Designing a minibinder against a GNAT family protein

The target is a GNAT family protein from Roseobacteraceae.

Target sequence: MHSLNEADKRARLTIGLFGEAHLDRGIGREAICLTLDHAFGDMGLHRVDLRVLSYNQHAIRCYTSCGFVHEGTEREAAWVGGAWHDDWIMGILADEHYERRK

Starting binder sequence: MIKPLSKREFESESGDKFILGTYKIELDEDYTVRAFILYDKDDGEVYLVVAISKNKSGDIKAVVLEDDEELIEKIKELIEEIKEEEQ

Here is the predicted structure of the unmutated complex.
Amino acid sequence: MHSLNEADKRARLTIGLFGEAHLDRGIGREAICLTLDHAFGDMGLHRVDLRVLSYNQHAIRCYTSCGFVHEGTEREAAWVGGAWHDDWIMGILADEHYERRK
Amino acid sequence: MIKPLSKREFESESGDKFILGTYKIELDEDYTVRAFILYDKDDGEVYLVVAISKNKSGDIKAVVLEDDEELIEKIKELIEEIKEEEQ
């Protein structure tokens, strides 16, 4: 359960719900970075994480370019296209984001 | 209730223009979501949705959109409003 309280100060991003098919890589990265600015700034979060299908290399490269780090694998956590697939867990901390945004 | 908070324009290398809109979505008195929607400036086509939520009692909570049907319906409503505004 990804439940946060004020002491934990973390959140999960759900990205790509309505189509990443036409995204220019630079624009997607900038949008994610601005989202993190809000999460770590006026929302005061310490940590943000996300899940991404392990075979989605384009998205993984985009999140990595934003500073997300692979933190774990949820084996066969997603049913897609008639098969089970792994989800990667990726996360980023407020201090890490600030260092990259300078 | 859906309240627009801000918009920021982007331009791709090919010259296409996009908007990142930030919205506050109130689902219940105690459940608020901050949504970030990237869409095409000219036709309102949505390319990316990111949601961050604060649950009841002020706790900050990660959102898994697939598991929150009420939030998904509100985001769909917002997407339709964006498309209507851009036509």
């Amino acid at each position: 359960m990804h439940s946060l309280n004020e002491a934990d100060k973390r959140a999960r991003l759900t990205i790509g719900l309505f189509g990443e098919a036409h995204l220019d890589r630079g624009i997607g990265r900038e949008a994610i970075c601005l989202t993190l600015d809000h999460a770590f700034g006026d929302m005061g979060l310490h940590r943000v994480d996300l899940r991404v299908l392990s075979y989605n290399q384009h998205a993984i490269r985009c999140y990595t370019s934003c500073g997300f780090v692979h933190e774990g694998t949820e084996r066969e956590a997603a049913w897609v296209g008639g098969a089970w697939h792994d989800d990667w867990i990726m996360g980023i901390l407020a201090d890490e984001h600030y260092e990259r945004r300078k | 209730m859906i309240k627009p908070l801000s918009k920021r324009e982007f331009e791709s290398e090919s010259g296409d223009k996009f908007i990142l809109g930030t919205y506050k979505i109130e689902l219940d008195e105690d459940y608020t979501v901050r949504a970030f929607i990237l869409y095409d400036k000219d036709d309102g086509e949505v390319y990316l949705v990111v949601a961050i939520s604060k649950n009841k009692s002020g706790d900050i909570k990660a959102v898994v959109l697939e598991d929150d049907e009420e939030l998904i319906e509100k985001i769909k409503e917002l997407i339709e409003e964006i498309k209507e505004e851009e036509q």

Every structure and every effect on binding described here was computed, not measured in an experiment.

Design 1. Changing phenylalanine 10 to asparagine, phenylalanine 18 to tyrosine and valine 50 to histidine had an unfavorable predicted effect on binding. In the starting binder, these strand residues met the target's Glu30 and Leu34 (position 10), Ile27 (position 18), and Leu13, Ile15 and Thr35 (position 50). The variant could not be placed reliably. Added polarity may have suited this largely greasy surface poorly, though no single substitution could be blamed.

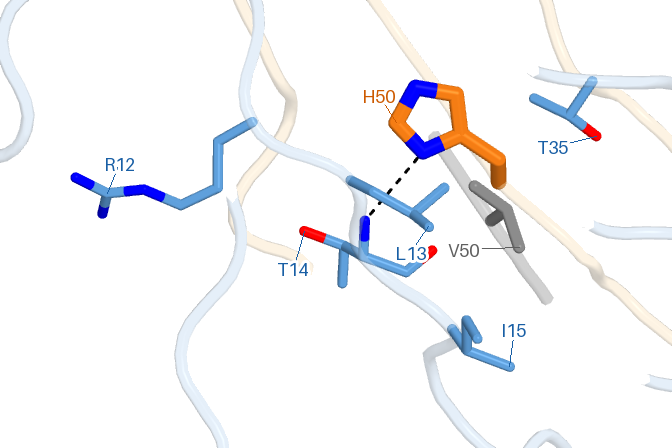
Valine 50 to histidine near the target's Leu13, Ile15 and Thr35, with the old side chain gray, the new one orange and target residues blue. Only one of the repeated predictions is pictured each time, with dashes for its possible hydrogen bonds; the description keeps to bonds found in a majority of the models.

Design 2. For leucine 38 to valine, leucine 48 to isoleucine and lysine 76 to glutamine, the prediction was essentially no change in affinity. The shorter Val38 kept the target's Ala31 but lost Ile27, which the binder's Ile48 picked up in place of Ile15 and Leu23. The binder's helix also lost contacts with the target's Phe18, apparently at little net cost. The starting binder remained the parent sequence.

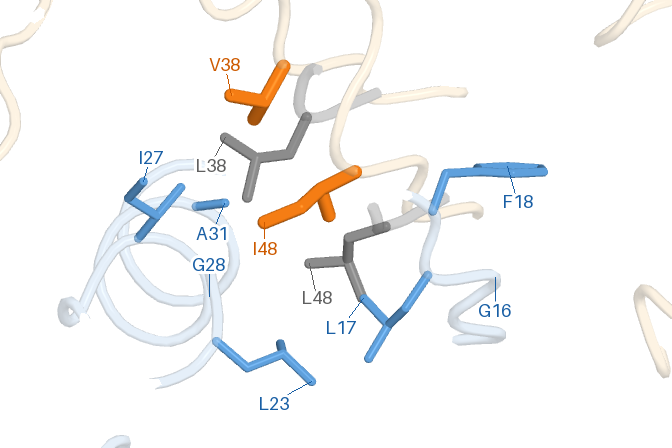
Leucine 48 to isoleucine and leucine 38 to valine, with the target's Leu23, Ile27 and Ala31.

Design 3. Scoring isoleucine 79 to leucine suggested poorer binding. From the binder's helix, Ile79 had rested against the target's Phe18. Leucine is just as greasy but branches differently, and with no dependable model of the complex, the loss went unexplained. The substitution was dropped.

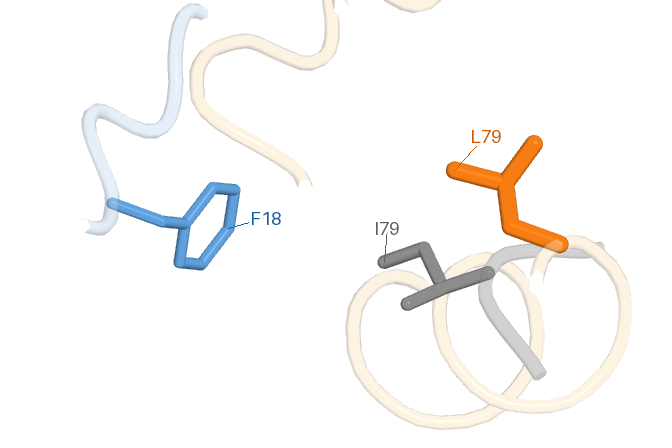
Isoleucine 79 to leucine beside the target's Phe18.

Design 4. In silico, lysine 61 to valine with alanine 62 to valine lowered affinity. In this binder loop, Ala62 had lain against the target's Arg12, while Lys61 had no lasting partner. Two branched side chains may have crowded or stiffened the loop, but the variant's placement was too uncertain to tell. Neither was kept.

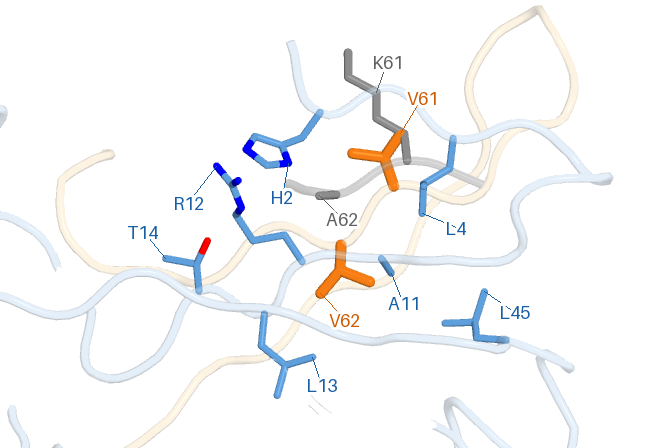
Lysine 61 and alanine 62 to valine, overlaid on the earlier design's pose near the target's Ala11, Arg12 and Leu13.

Design 5. With alanine 51 to valine, predicted affinity went up. Ala51 had only grazed the target's strand at Arg12 to Thr14, whereas Val51 formed a backbone-to-backbone hydrogen bond with Thr14. Valine favors strand geometry, so it plausibly helped the two strands pair. The binder's Lys54 also gained contact with the target's Leu45, and this design became the parent sequence.

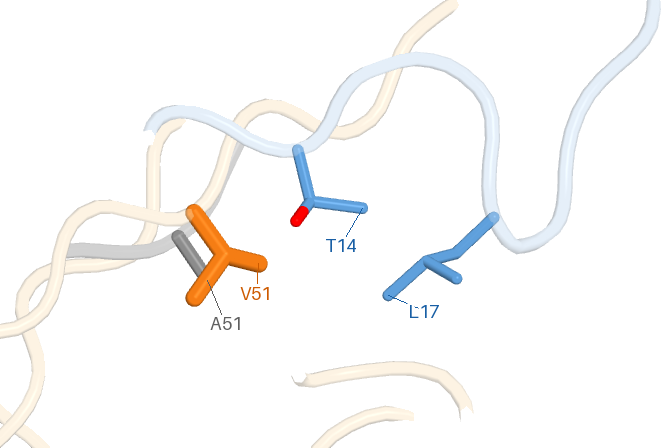
Alanine 51 to valine with the target's Thr14 and Leu17.

Design 6. Serine 12 to asparagine, phenylalanine 36 to asparagine and valine 63 to tyrosine had a strongly unfavorable computed effect. The binder's Ser12 had touched the target's Ile27, Phe36 had covered Thr35 and His38, and Val63 had brushed Arg12. No credible bound arrangement emerged. Losing the broad ring at position 36 was one possible cause, and all three substitutions were discarded.

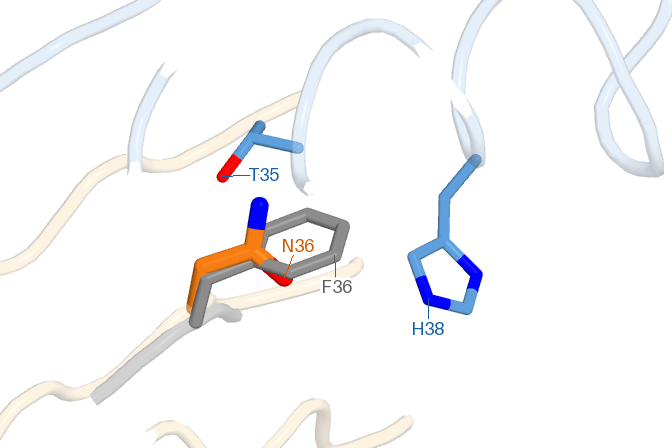
Phenylalanine 36 to asparagine, overlaid on the earlier design's pose beside the target's Thr35 and His38.

Design 7. For leucine 20 to phenylalanine and threonine 22 to valine, the predicted outcome was a gain of affinity. The binder's Phe20 kept leucine's contacts with Ala31 and Leu34 on the target helix. Further along the same strand, Val22 settled against the target's His38, which threonine had hardly reached. A larger ring and a methyl in place of a hydroxyl probably improved nonpolar coverage, though their shares were unknown. Both entered the parent sequence.

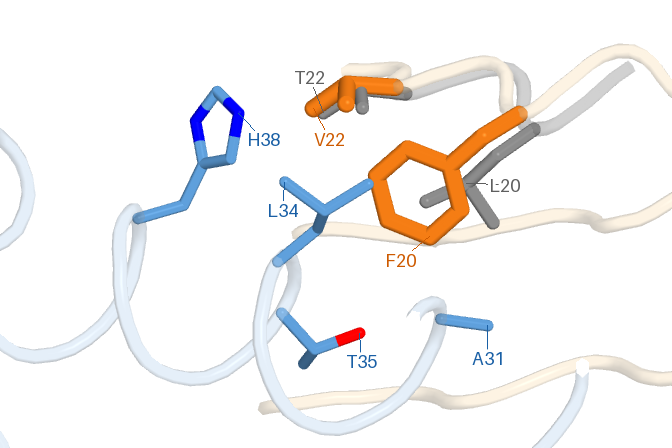
Leucine 20 to phenylalanine and threonine 22 to valine along the target's Ala31, Leu34, Thr35 and His38.

Design 8. Scoring lysine 54 to arginine with aspartate 59 to asparagine suggested roughly unchanged binding. Like lysine, the binder's Arg54 hydrogen-bonded to the backbone of the target's Met43 and leaned on Leu45. In the binder's loop, Asn59 removed a negative charge near the target's Asp8 but only skimmed Glu6. Easing that repulsion brought no evident benefit, and the parent sequence stood.

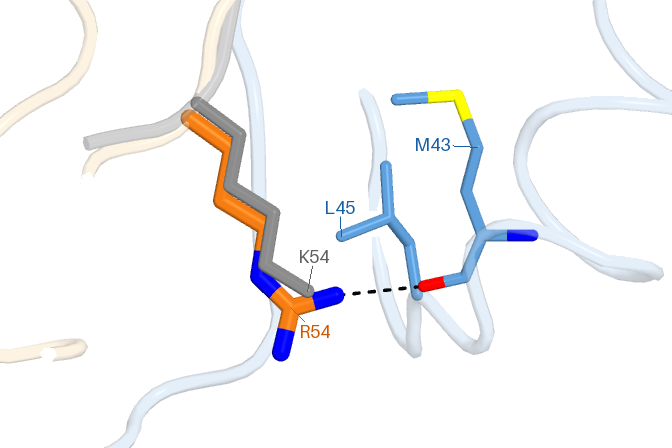
Lysine 54 to arginine beside the target's Met43 and Leu45.

Design 9. In silico, phenylalanine 18 to leucine with phenylalanine 36 to histidine sharply lowered affinity. The binder's Leu18 still touched the target's Ile27, and His36 still met Thr35 and His38, but the binder shifted as a whole. The smaller leucine and more polar histidine may have seated it less well despite keeping the same partners. The pair was rejected.

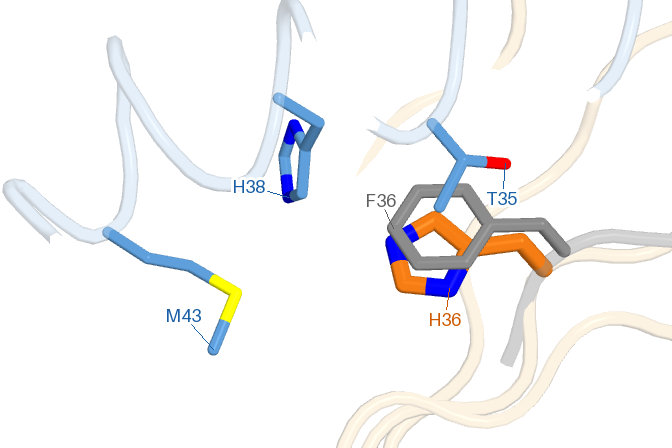
Phenylalanine 36 to histidine with the target's Thr35, His38 and Met43.

Design 10. With arginine 8 to lysine, phenylalanine 18 to tyrosine and valine 50 to glycine, predicted affinity rose greatly. The binder's Lys8 kept the target's Leu34, and Tyr18 reached Leu23 as well as Ile27. Gly50 gave up valine's packing and only lightly touched the target from Leu13 to Gly16. Yet the binder's Leu48 gained a backbone hydrogen bond with the target's Leu17, and its Arg34 bonded to His38.

Removing a side chain may have let the strands draw closer, which would also fit the loss with bulky His50 in design 1. That design shared Tyr18, however, and no substitution was tested alone. All three were carried forward.

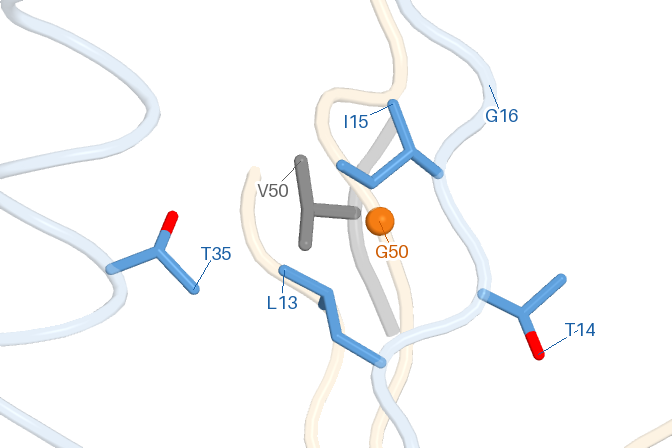
Valine 50 to glycine facing the target's Leu13, Thr14, Ile15, Gly16 and Thr35.

Design 11. Tyrosine 18 to phenylalanine, phenylalanine 20 to leucine and arginine 34 to methionine were predicted to be unfavorable for binding. The binder's Phe18 lost the target's Leu23, and Leu20 lost Ala31 and Thr35. Met34 still met the target's Met43 but could not replace arginine's hydrogen bond to His38 or salt bridge with Asp42. Any of these losses could have contributed, and the parent sequence was retained.

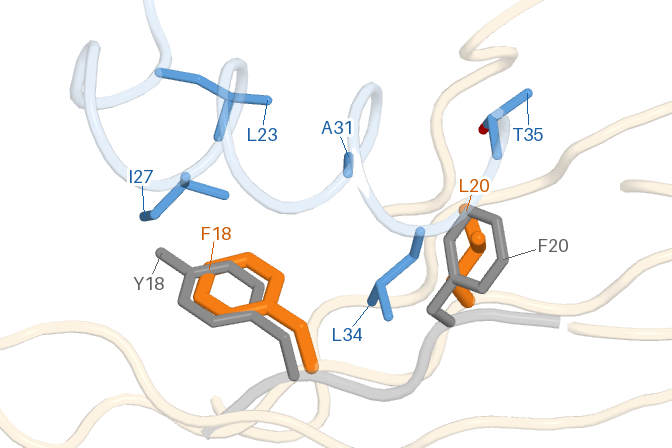
Phenylalanine 20 to leucine and tyrosine 18 to phenylalanine, with the target's Leu23, Ile27, Ala31, Leu34 and Thr35.

Design 12. For tyrosine 18 to isoleucine, valine 49 to tyrosine and leucine 65 to glutamine, the prediction was a large loss of affinity. The binder's Ile18 lost the target's Leu23, and Gln65 let go of Thr14. Tyr49 reached new target partners, including Ile15, Ile32 and the Gly28 backbone, but the binder's hydrogen bonds from Leu48 to Leu17 and Val63 to Thr14 disappeared. The bulky ring may have disturbed the strand pairing. None was kept.

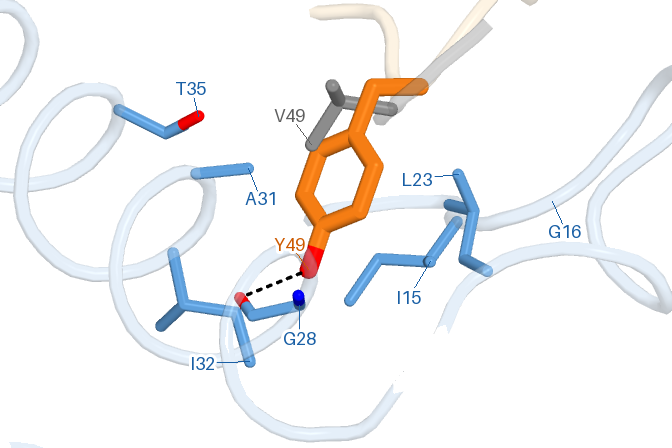
Valine 49 to tyrosine among the target's Ile15, Gly16, Leu23, Gly28, Ala31 and Ile32.

Design 13. Scoring tyrosine 18 to arginine, arginine 34 to lysine and phenylalanine 36 to glutamine suggested much poorer binding. The binder's two rings had covered the target's Leu23, Ile27, Thr35 and His38, while Arg34 had paired with Asp42. The variant found no trustworthy position on the target. Lysine preserved the charge, but replacing both rings with polar chains probably sacrificed nonpolar packing. The parent sequence stayed.

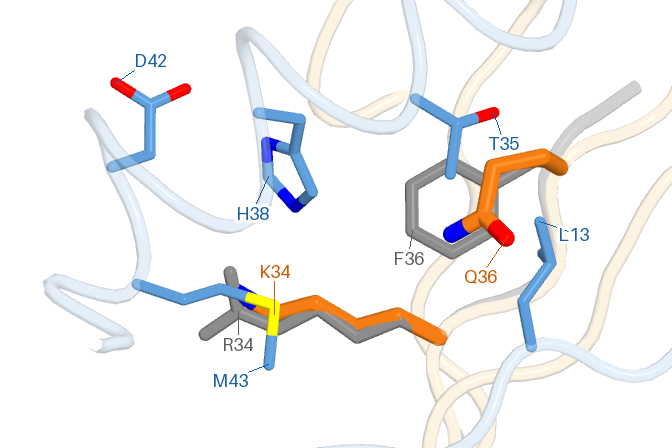
Arginine 34 to lysine and phenylalanine 36 to glutamine near the target's Thr35, His38, Asp42 and Met43.

Design 14. In silico, isoleucine 52 to leucine lowered affinity. The binder's Leu52 kept the target's Leu13 and Met43 and added Ala11 and Arg12, so the contacts did not explain the decline. Isoleucine, which branches next to the backbone, may better support this strand, and it was retained.

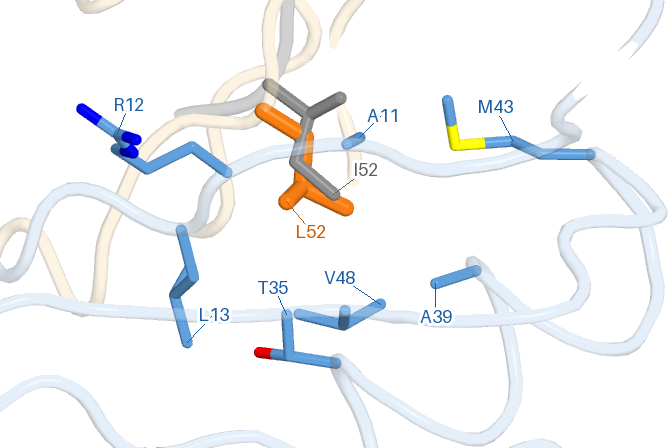
Isoleucine 52 to leucine with the target's Ala11, Arg12, Leu13 and Met43.

Design 15. With serine 6 to lysine and isoleucine 60 to serine, predicted affinity held about steady. The binder's position 6 stayed at the fringe of the target's His38. In the loop, Ser60 kept the target's Ala11, lost Leu45 and traded packing on Arg10 for a hydrogen bond to its backbone. That bond may have offset the lost packing and the binder's Arg34 losing its salt bridge. Neither substitution was adopted.

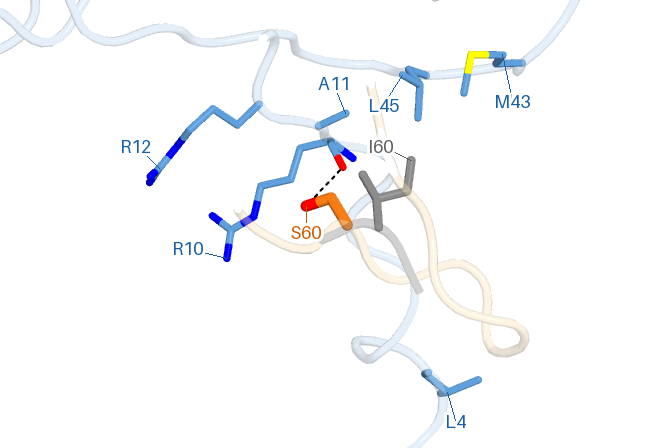
Isoleucine 60 to serine near the target's Arg10, Ala11 and Leu45.

Design 16. Lysine 54 to arginine, this time alone, had essentially no computed effect on binding. In this parent sequence, Lys54 had no persistent target contact, and arginine only brushed the target's Met43 and Leu45. The position seemed peripheral, and lysine stayed.

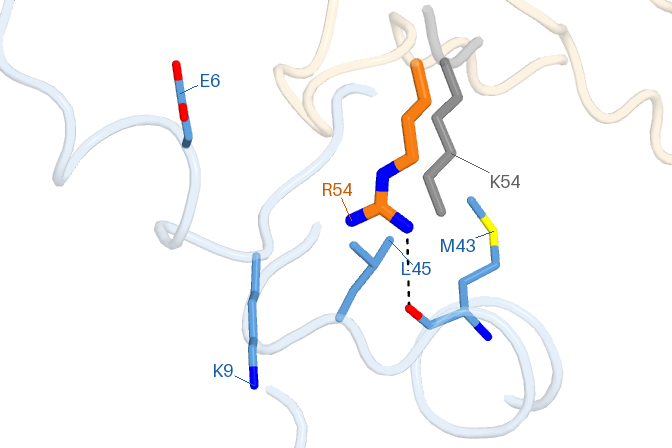
Lysine 54 to arginine with the target's Met43 and Leu45.

The best sequence overall was design 10, with a confidently modelled interface and far better predicted binding than the start. It carried Lys8, Tyr18, Phe20, Val22, Gly50 and Val51.

Final binder sequence: MIKPLSKKEFESESGDKYIFGVYKIELDEDYTVRAFILYDKDDGEVYLVGVISKNKSGDIKAVVLEDDEELIEKIKELIEEIKEEEQ

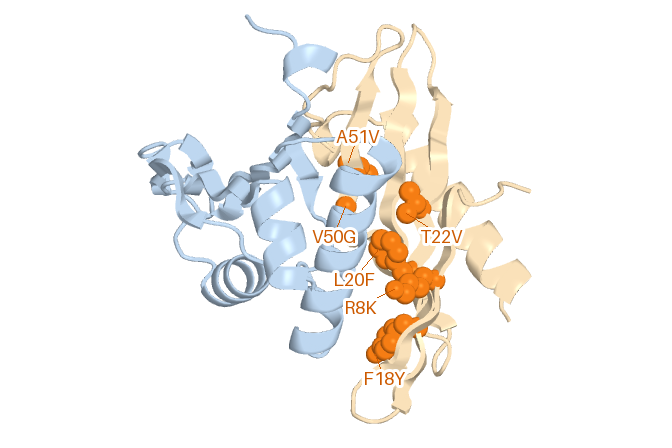
The whole final complex, with the target pale blue, the binder pale orange and side chains that differ from the start as orange spheres.

The predictions favored a binder that pairs its backbone with the target from Thr14 to Leu17, using Leu48, Val49, Val51 and Val63. Valine at 51 and isoleucine at 52 were each preferred in single comparisons. Glycine at 50 and a compact valine at 49 also appeared to suit this strand, though they were only tested alongside other substitutions.

With the same caveat, the predictions favored aromatic and nonpolar cover for the target's Leu23 and its helix from Ile27 to His38, supplied by the binder's Phe10, Tyr18, Phe20, Val22 and Phe36. The binder's Arg34 added polar contacts with the target's His38 and Asp42, although the salt bridge seemed dispensable in one design.

The models argued against combinations that removed the rings at binder positions 10, 18, 20 or 36, or added bulk at 49 or 50, and against leucine at 52 or 79. Binder positions 6, 54, 59 and 60 looked more forgiving.